Target, the NusA-like transcription termination signal-binding factor from Candidatus Woesearchaeota: MVAMVKITYTQELMGTMALFDRVTHVSLKDCFEDKNQLLTFVVDAQDIGRAIGKQAVCVKRLEQLLKRKVRVLGFHADVREFVKYVIYPLQVAVIELENGILYLKDEDRKTKSLLIGRNAQNLRNTEATIQRFFPEITEVKVE

Starting design, a 64-residue minibinder: MSYKEEAKKLIEEALEILNKLQSREAARKLLKIYKEFEGKANKEYVERLQKILEEFKEKERKQQ

Backbone model:
Amino acid sequence: MVAMVKITYTQELMGTMALFDRVTHVSLKDCFEDKNQLLTFVVDAQDIGRAIGKQAVCVKRLEQLLKRKVRVLGFHADVREFVKYVIYPLQVAVIELENGILYLKDEDRKTKSLLIGRNAQNLRNTEATIQRFFPEITEVKVE
Amino acid sequence: MSYKEEAKKLIEEALEILNKLQSREAARKLLKIYKEFEGKANKEYVERLQKILEEFKEKERKQQ
Repeated sequence: MVAMVKITYTQELMGTMALFDRVTHVSLKDCFEDKNQLLTFVVDAQDIGRAIGKQAVCVKRLEQLLKRKVRVLGFHADVREFVKYVIYPLQVAVIELENGILYLKDEDRKTKSLLIGRNAQNLRNTEATIQRFFPEITEVKVE
Repeated sequence: MSYKEEAKKLIEEALEILNKLQSREAARKLLKIYKEFEGKANKEYVERLQKILEEFKEKERKQQ
């Protein structure tokens, strides 16, 4: 049985979310720290460009104000499309969903190695990010 | 208790229940109030926080 990803909000996160709104003027879907402690802002996929800003001005401003690296992530209601945003800039040839398992398929060994990362750290992080929004996904596999 | 102190306590109570609800929709409602009154600890802010806190309590009761 796979442990469910828990959603937790703090006063610090509420303040961070409010700051994102002031800087970007983009509606925020969610804000959390991923498994690598990277502060992650989630917006509708169609709003990513506005949230990042011209020449990444909004992201740079957020990083300056928060004094930490940030990530802006696009949300899509189809998990097969959502995972494309989660693994960006990496790309895979085929994405399949079967029995709650999301398969990322590619023949390129280097791409697969980067998706998995050292000790599967990147894969586990991708998996947790997916599960936060799509709890029906029990596992992400690279093939 | 000042409005600032009361608002801080209400936000803490609301967050405790919010985290039990596991609802992004509820989080966005709280965020909307927080953004509207950021930096303004007045009676209206406290009243809005009291209302959302009651809403969260009702949602928690319905989950039981």

The site joins a target loop (Lys6 to Thr10) to a helical face, where Gln11 leads into nonpolar Met14, Met17 and Ala18, then charged Asp21 and Arg22. Target Asp30, Arg132 and Phe133 lie nearby. The binder meets the site mainly with its first two helices.

Structures and outcomes here are computed, not measured. Each variant is made from the running best, initially the starting design, and only improvements are carried forward.

## Variant 1: positions 19 and 22

Given Asn19 to Glu and Gln22 to Arg, the binder is predicted to bind far worse. Asn19, in helix 1, and Gln22, in the following loop, hydrogen-bond to the backbone of target Tyr9 and Ile7 respectively. Both bonds vanish. A new salt bridge to target Lys6 and packing against target Met4 seem poor substitutes.

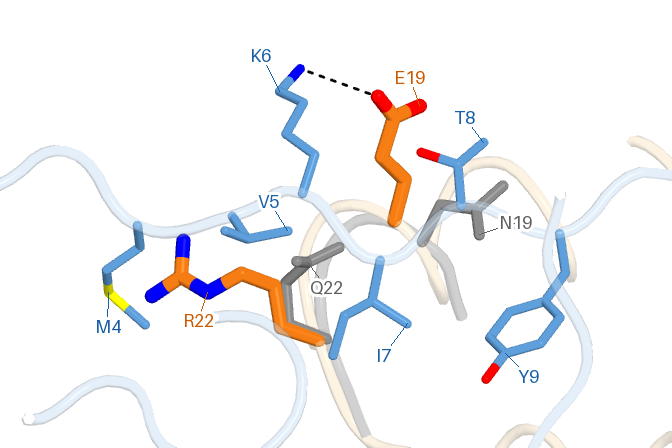
Asn19 to Glu and Gln22 to Arg near target Lys6, Ile7 and Tyr9, with old side chains gray, new ones orange and target residues blue. Dashes in these pictures mark polar contacts in a single prediction; the text follows the consensus of the predictions, so the two can differ.

## Variant 2: positions 19 and 27

Asn19 to Met with Ala27 to Val is predicted to be strongly affinity-reducing. The variant cannot be placed reliably, so its contacts are unknown. Methionine lacks asparagine's hydrogen-bonding amide, and valine may crowd the spot where helix 2 touches target Tyr9.

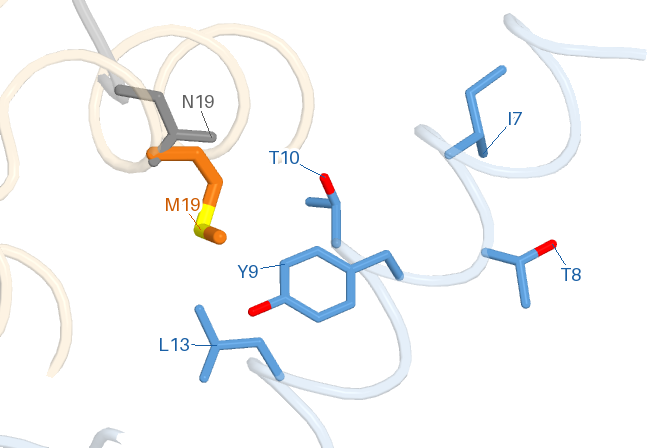
Asn19 to Met beside target Thr8, Tyr9 and Thr10.

## Variant 3: positions 11 and 28

Against the running best, Ile11 to Gln with Arg28 to Glu loses heavily on predicted binding. The new helix 1 glutamine and binder Tyr34 both gain hydrogen bonds to target Gln11, while position 28 gives up only glancing contact. However, binder Arg24 loses target Phe133 and its hydrogen bond to target Arg132, and Tyr34 leaves target Gly15. The binder may sit less well overall.

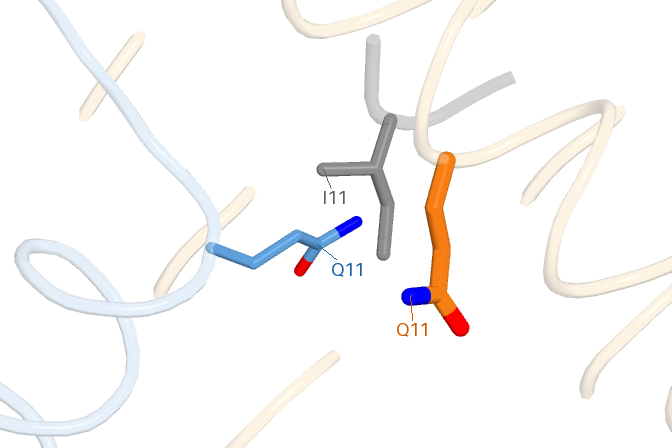
Ile11 to Gln beside target Gln11.

## Variant 4: positions 8 and 31

With Lys8 to Arg and Leu31 to Ile, the binder is expected to bind much worse. Either residue at position 8 only brushes target Gln11. In helix 2, Leu31 covers target Met14, Met17 and Ala18, but isoleucine misses Ala18, perhaps because it branches close to the backbone. Binder Arg24 also loses target Asp30.

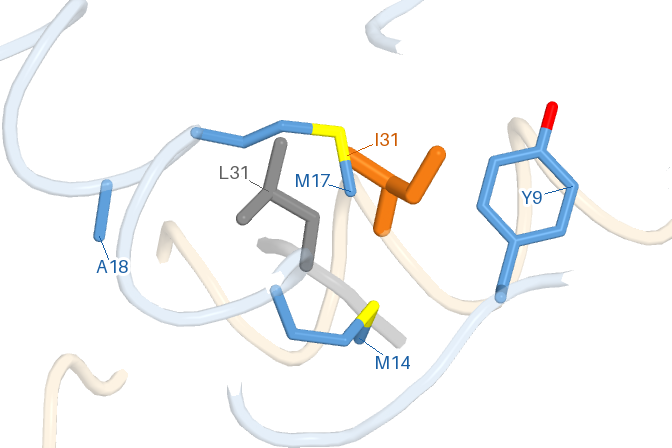
Leu31 to Ile facing target Met14, Met17 and Ala18.

## Variant 5: positions 31 and 62

Leu31 to Phe with Lys62 to Glu is predicted to be affinity-enhancing. Phenylalanine touches the same three target residues as leucine, and its broad ring plausibly fits the flexible methionines more closely. Position 62, in helix 3, makes no lasting contact either way, though its contribution cannot be separated. The gain comes despite losses, including binder Arg24's salt bridge to target Asp30. Both edits enter the running best.

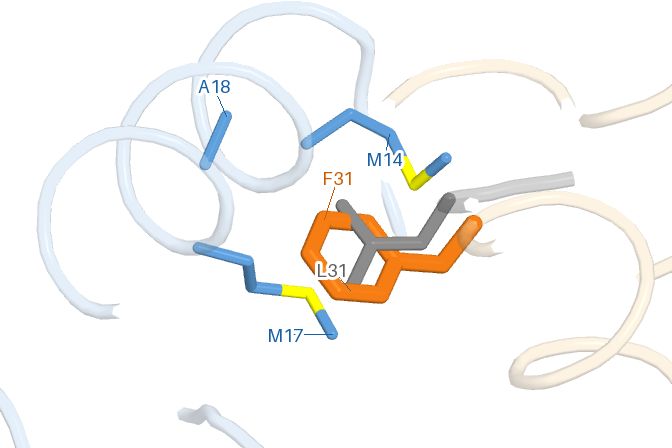
Leu31 to Phe against target Met14, Met17 and Ala18.

## Variant 6: positions 31 and 34

Against the running best, Phe31 to Met with Tyr34 to Val loses on predicted binding. Methionine keeps the ring's partners and adds target Asp21. One turn along helix 2, Tyr34 spans target Met14, Gly15 and Ala18, whereas valine reaches only Met14. Removing both rings probably leaves this nonpolar face less well covered.

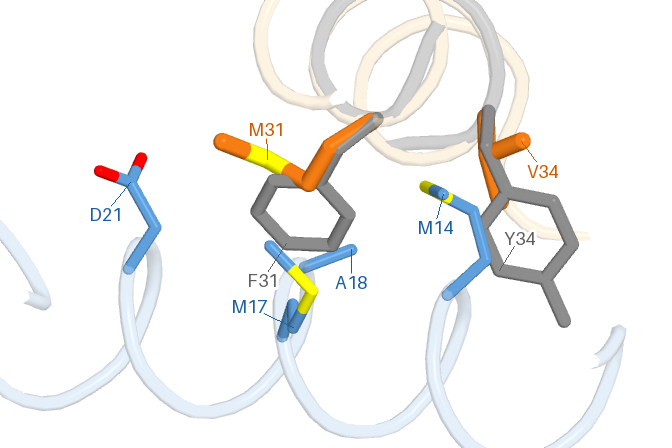
Phe31 to Met and Tyr34 to Val near target Met14, Met17, Ala18 and Asp21, with the old binder laid onto the new pose.

## Variant 7: positions 8 and 24

If the binder is given Lys8 to Arg and Arg24 to Tyr, its predicted binding is far worse. Position 8 keeps a backbone hydrogen bond to target Gln11. Early in helix 2, tyrosine still packs against target Asp30 and Phe133 but lacks arginine's hydrogen bond to the target Arg132 backbone. Losing a positive charge beside Asp30 may also matter.

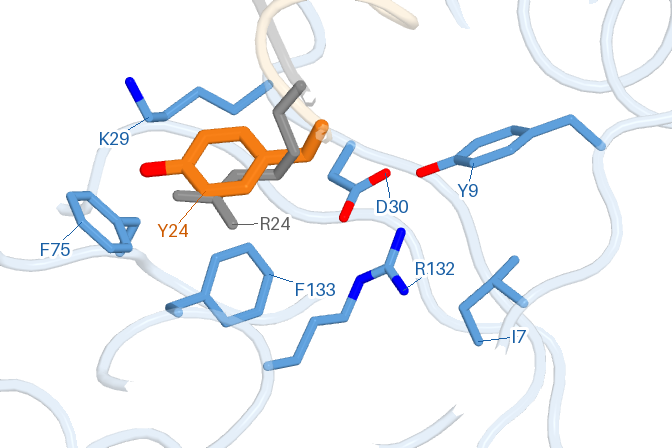
Arg24 to Tyr near target Asp30, Arg132 and Phe133.

## Variant 8: positions 12 and 26

The computed verdict on Glu12 to Asp with Ala26 to Leu is affinity-enhancing. In helix 1, Glu12 only grazes target Gln11, while the shorter aspartate hydrogen-bonds to it. Leu26 has no steady target contact, though it could stabilize helix 2. Binder Arg24 gains packing against target Ile7 and drops its bond to target Arg132, which therefore seems dispensable. Both edits are carried forward.

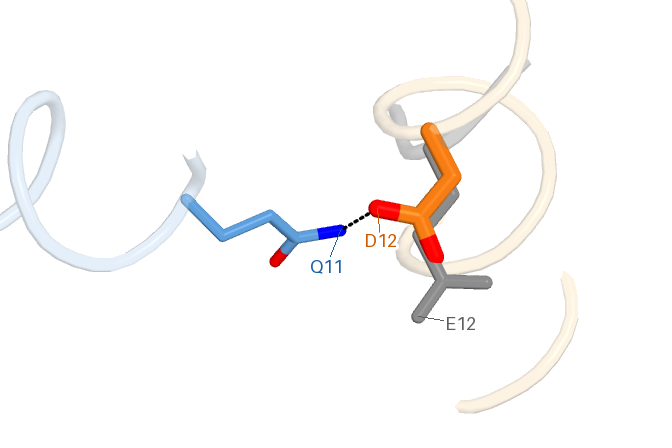
Glu12 to Asp beside target Gln11.

## Variant 9: positions 4 and 48

Against the running best, Lys4 to Arg with Arg48 to Glu roughly ties on predicted binding. These positions, in helices 1 and 3, have no persistent target contact before or after, which may explain why even a charge reversal is tolerated. Neither edit is kept.

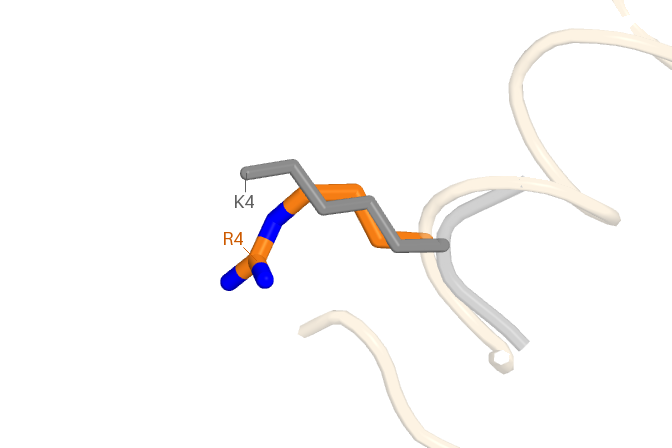
Lys4 to Arg, with no target residue close enough to draw.

## Variant 10: positions 14 and 47

Given Ala14 to Ser and Glu47 to Lys, the binder is expected to bind far worse. Neither position, in helices 1 and 3, steadily touches the target, and binder Arg24's loss of target Ile7 hardly explains so large a drop. Serine favors helices less than alanine does, so the binder's own fold may suffer.

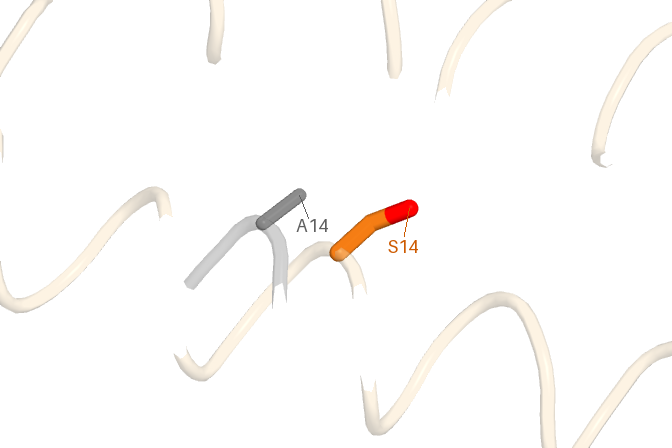
Ala14 to Ser, with no target residue near enough to appear.

## Variant 11: positions 18 and 22

Leu18 to Phe with Gln22 to Asn is predicted to be sharply affinity-reducing. No dependable pose emerges. A ring in place of Leu18, in helix 1, might crowd target Tyr9, while asparagine may be too short to reach the target Ile7 backbone as glutamine does.

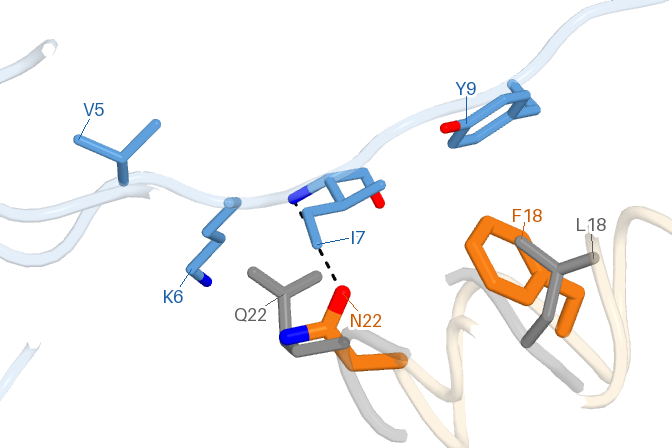
Leu18 to Phe and Gln22 to Asn near target Lys6, Ile7 and Tyr9.

## Variant 12: positions 18 and 22 again

Against the running best, Leu18 to Ile with Gln22 to Ile loses by a wide margin on predicted binding. The isoleucines still touch target Tyr9 and Ile7 respectively, but position 22 loses target Lys6 and the hydrogen bond to Ile7's backbone. Packing alone apparently cannot replace the glutamine amide, although the edit at 18 may share the cost.

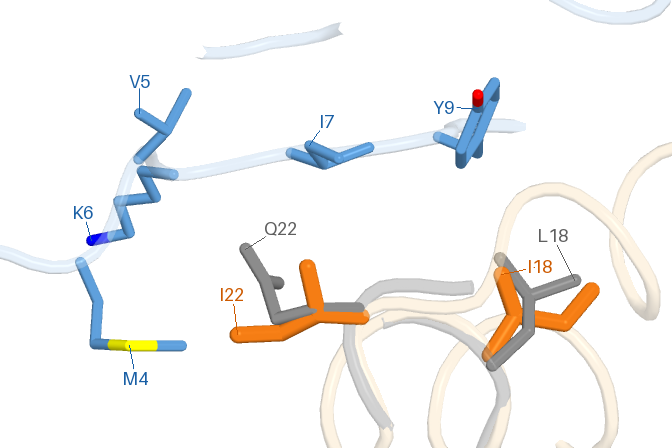
Leu18 to Ile and Gln22 to Ile beside target Lys6, Ile7 and Tyr9.

## Variant 13: positions 31 and 35

With Phe31 to Ile and Lys35 to Arg, predicted binding is much worse. Arginine preserves helix 2's salt bridge to target Asp21 and also touches target Arg22. Isoleucine misses target Met14, and binder Arg24 loses target Phe133. As in variant 4, isoleucine covers only part of the nonpolar patch, suggesting a poor match in shape.

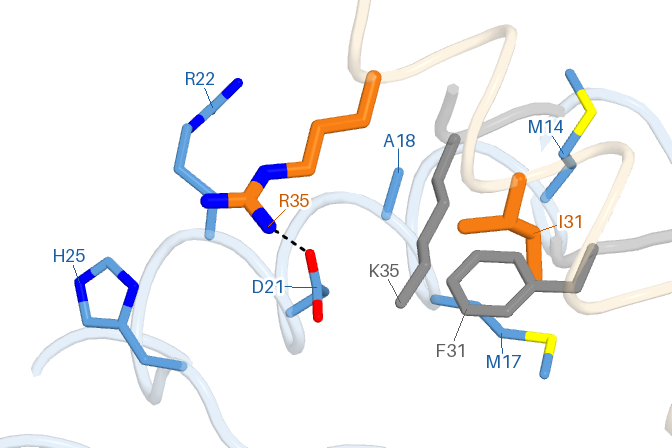
Phe31 to Ile and Lys35 to Arg facing target Met14, Met17, Ala18, Asp21 and Arg22.

## Variant 14: positions 38 and 39

Glu38 to Asp with Gly39 to Thr is computed to be strongly affinity-reducing. In the loop after helix 2, Glu38 forms a salt bridge with target Arg22. Aspartate loses it, probably for lack of reach. Position 39 makes no lasting contact, but threonine may strain a turn that glycine accommodates.

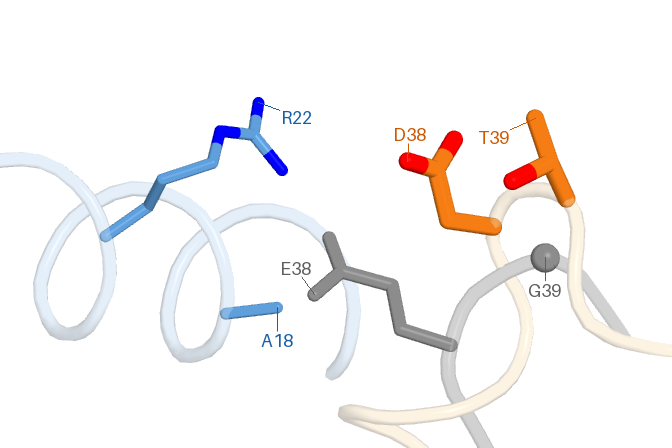
Glu38 to Asp and Gly39 to Thr near target Ala18 and Arg22.

## Variant 15: positions 8 and 19

Against the running best, Lys8 to Glu with Asn19 to Trp loses badly on predicted binding. The complex is too uncertain to read contacts from. Lys8 bonds to target Gln11 through the backbone, which glutamate could in principle also do. Bulky tryptophan, in place of the amide that meets target Tyr9's backbone, seems the likelier cause.

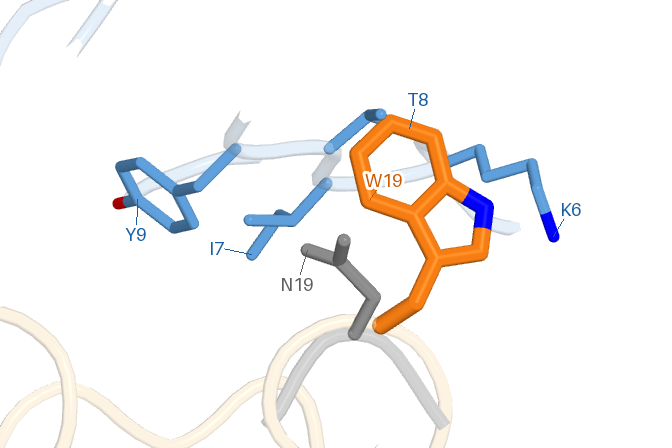
Asn19 to Trp near target Thr8 and Tyr9, with the variant laid onto the earlier design's pose.

## Variant 16: positions 24 and 38

If the binder is given Arg24 to Leu and Glu38 to Arg, it is predicted to bind far worse. Leucine abandons target Ile7, Asp30 and Phe133, merely skimming target Tyr9. Arg38 finds a salt bridge with target Asp21, but sits close to target Arg22, where repulsion presumably replaces attraction.

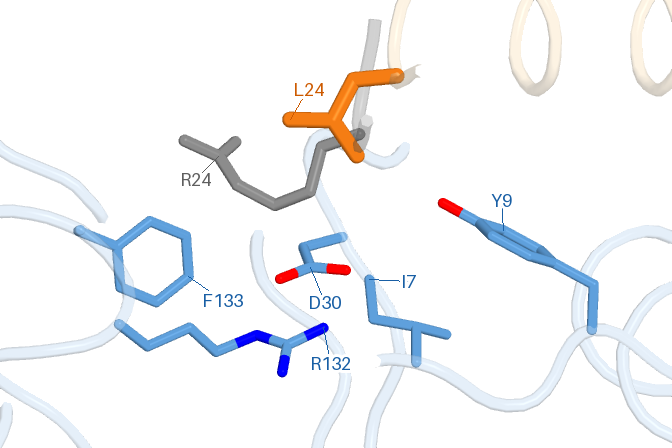
Arg24 to Leu near target Ile7, Tyr9, Asp30 and Phe133.

## What the target wants

The overall best is variant 8, which carries Glu12 to Asp, Ala26 to Leu, Leu31 to Phe and Lys62 to Glu. It is predicted to bind far better than the starting design, with a confidently modelled interface.

Its sequence: MSYKEEAKKLIDEALEILNKLQSRELARKLFKIYKEFEGKANKEYVERLQKILEEFKEKEREQQ

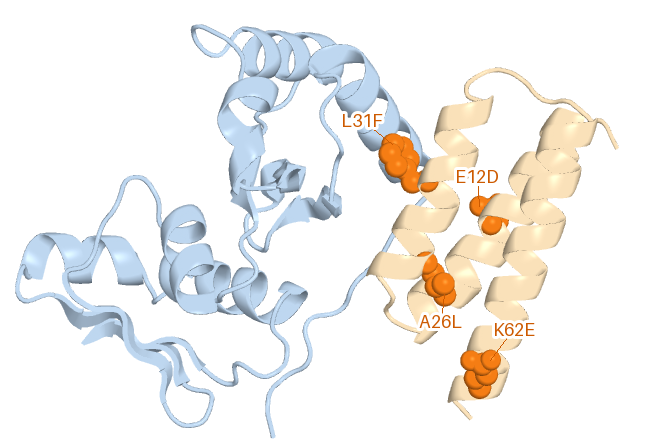
The whole final complex, with the target pale blue, the binder pale orange and side chains that differ from the start as orange spheres.

Because edits come in pairs, each positional preference is an inference. Along the target's loop, the predictions favor amides that hydrogen-bond to backbone, binder Asn19 and Gln22, with nonpolar Leu15, Leu18 and small Ala27 around target Tyr9. On the helical face, they favor aromatic Phe31 and Tyr34, alongside Leu30, covering the patch around target Met14 and Ala18.

At the edges, they favor binder Ile11 and short, acidic Asp12 beside target Gln11, and long, basic Arg24 against target Ile7, Asp30 and Phe133. Binder Lys35 and Glu38 supply the opposite charges to target Asp21 and Arg22.

The predictions argue against replacing either amide, putting isoleucine at 31, shrinking Tyr34, removing Arg24, or shortening or reversing the charge at 38. They also warn that a new hydrogen bond or salt bridge need not repay lost contacts, and that edits away from the interface can still be costly.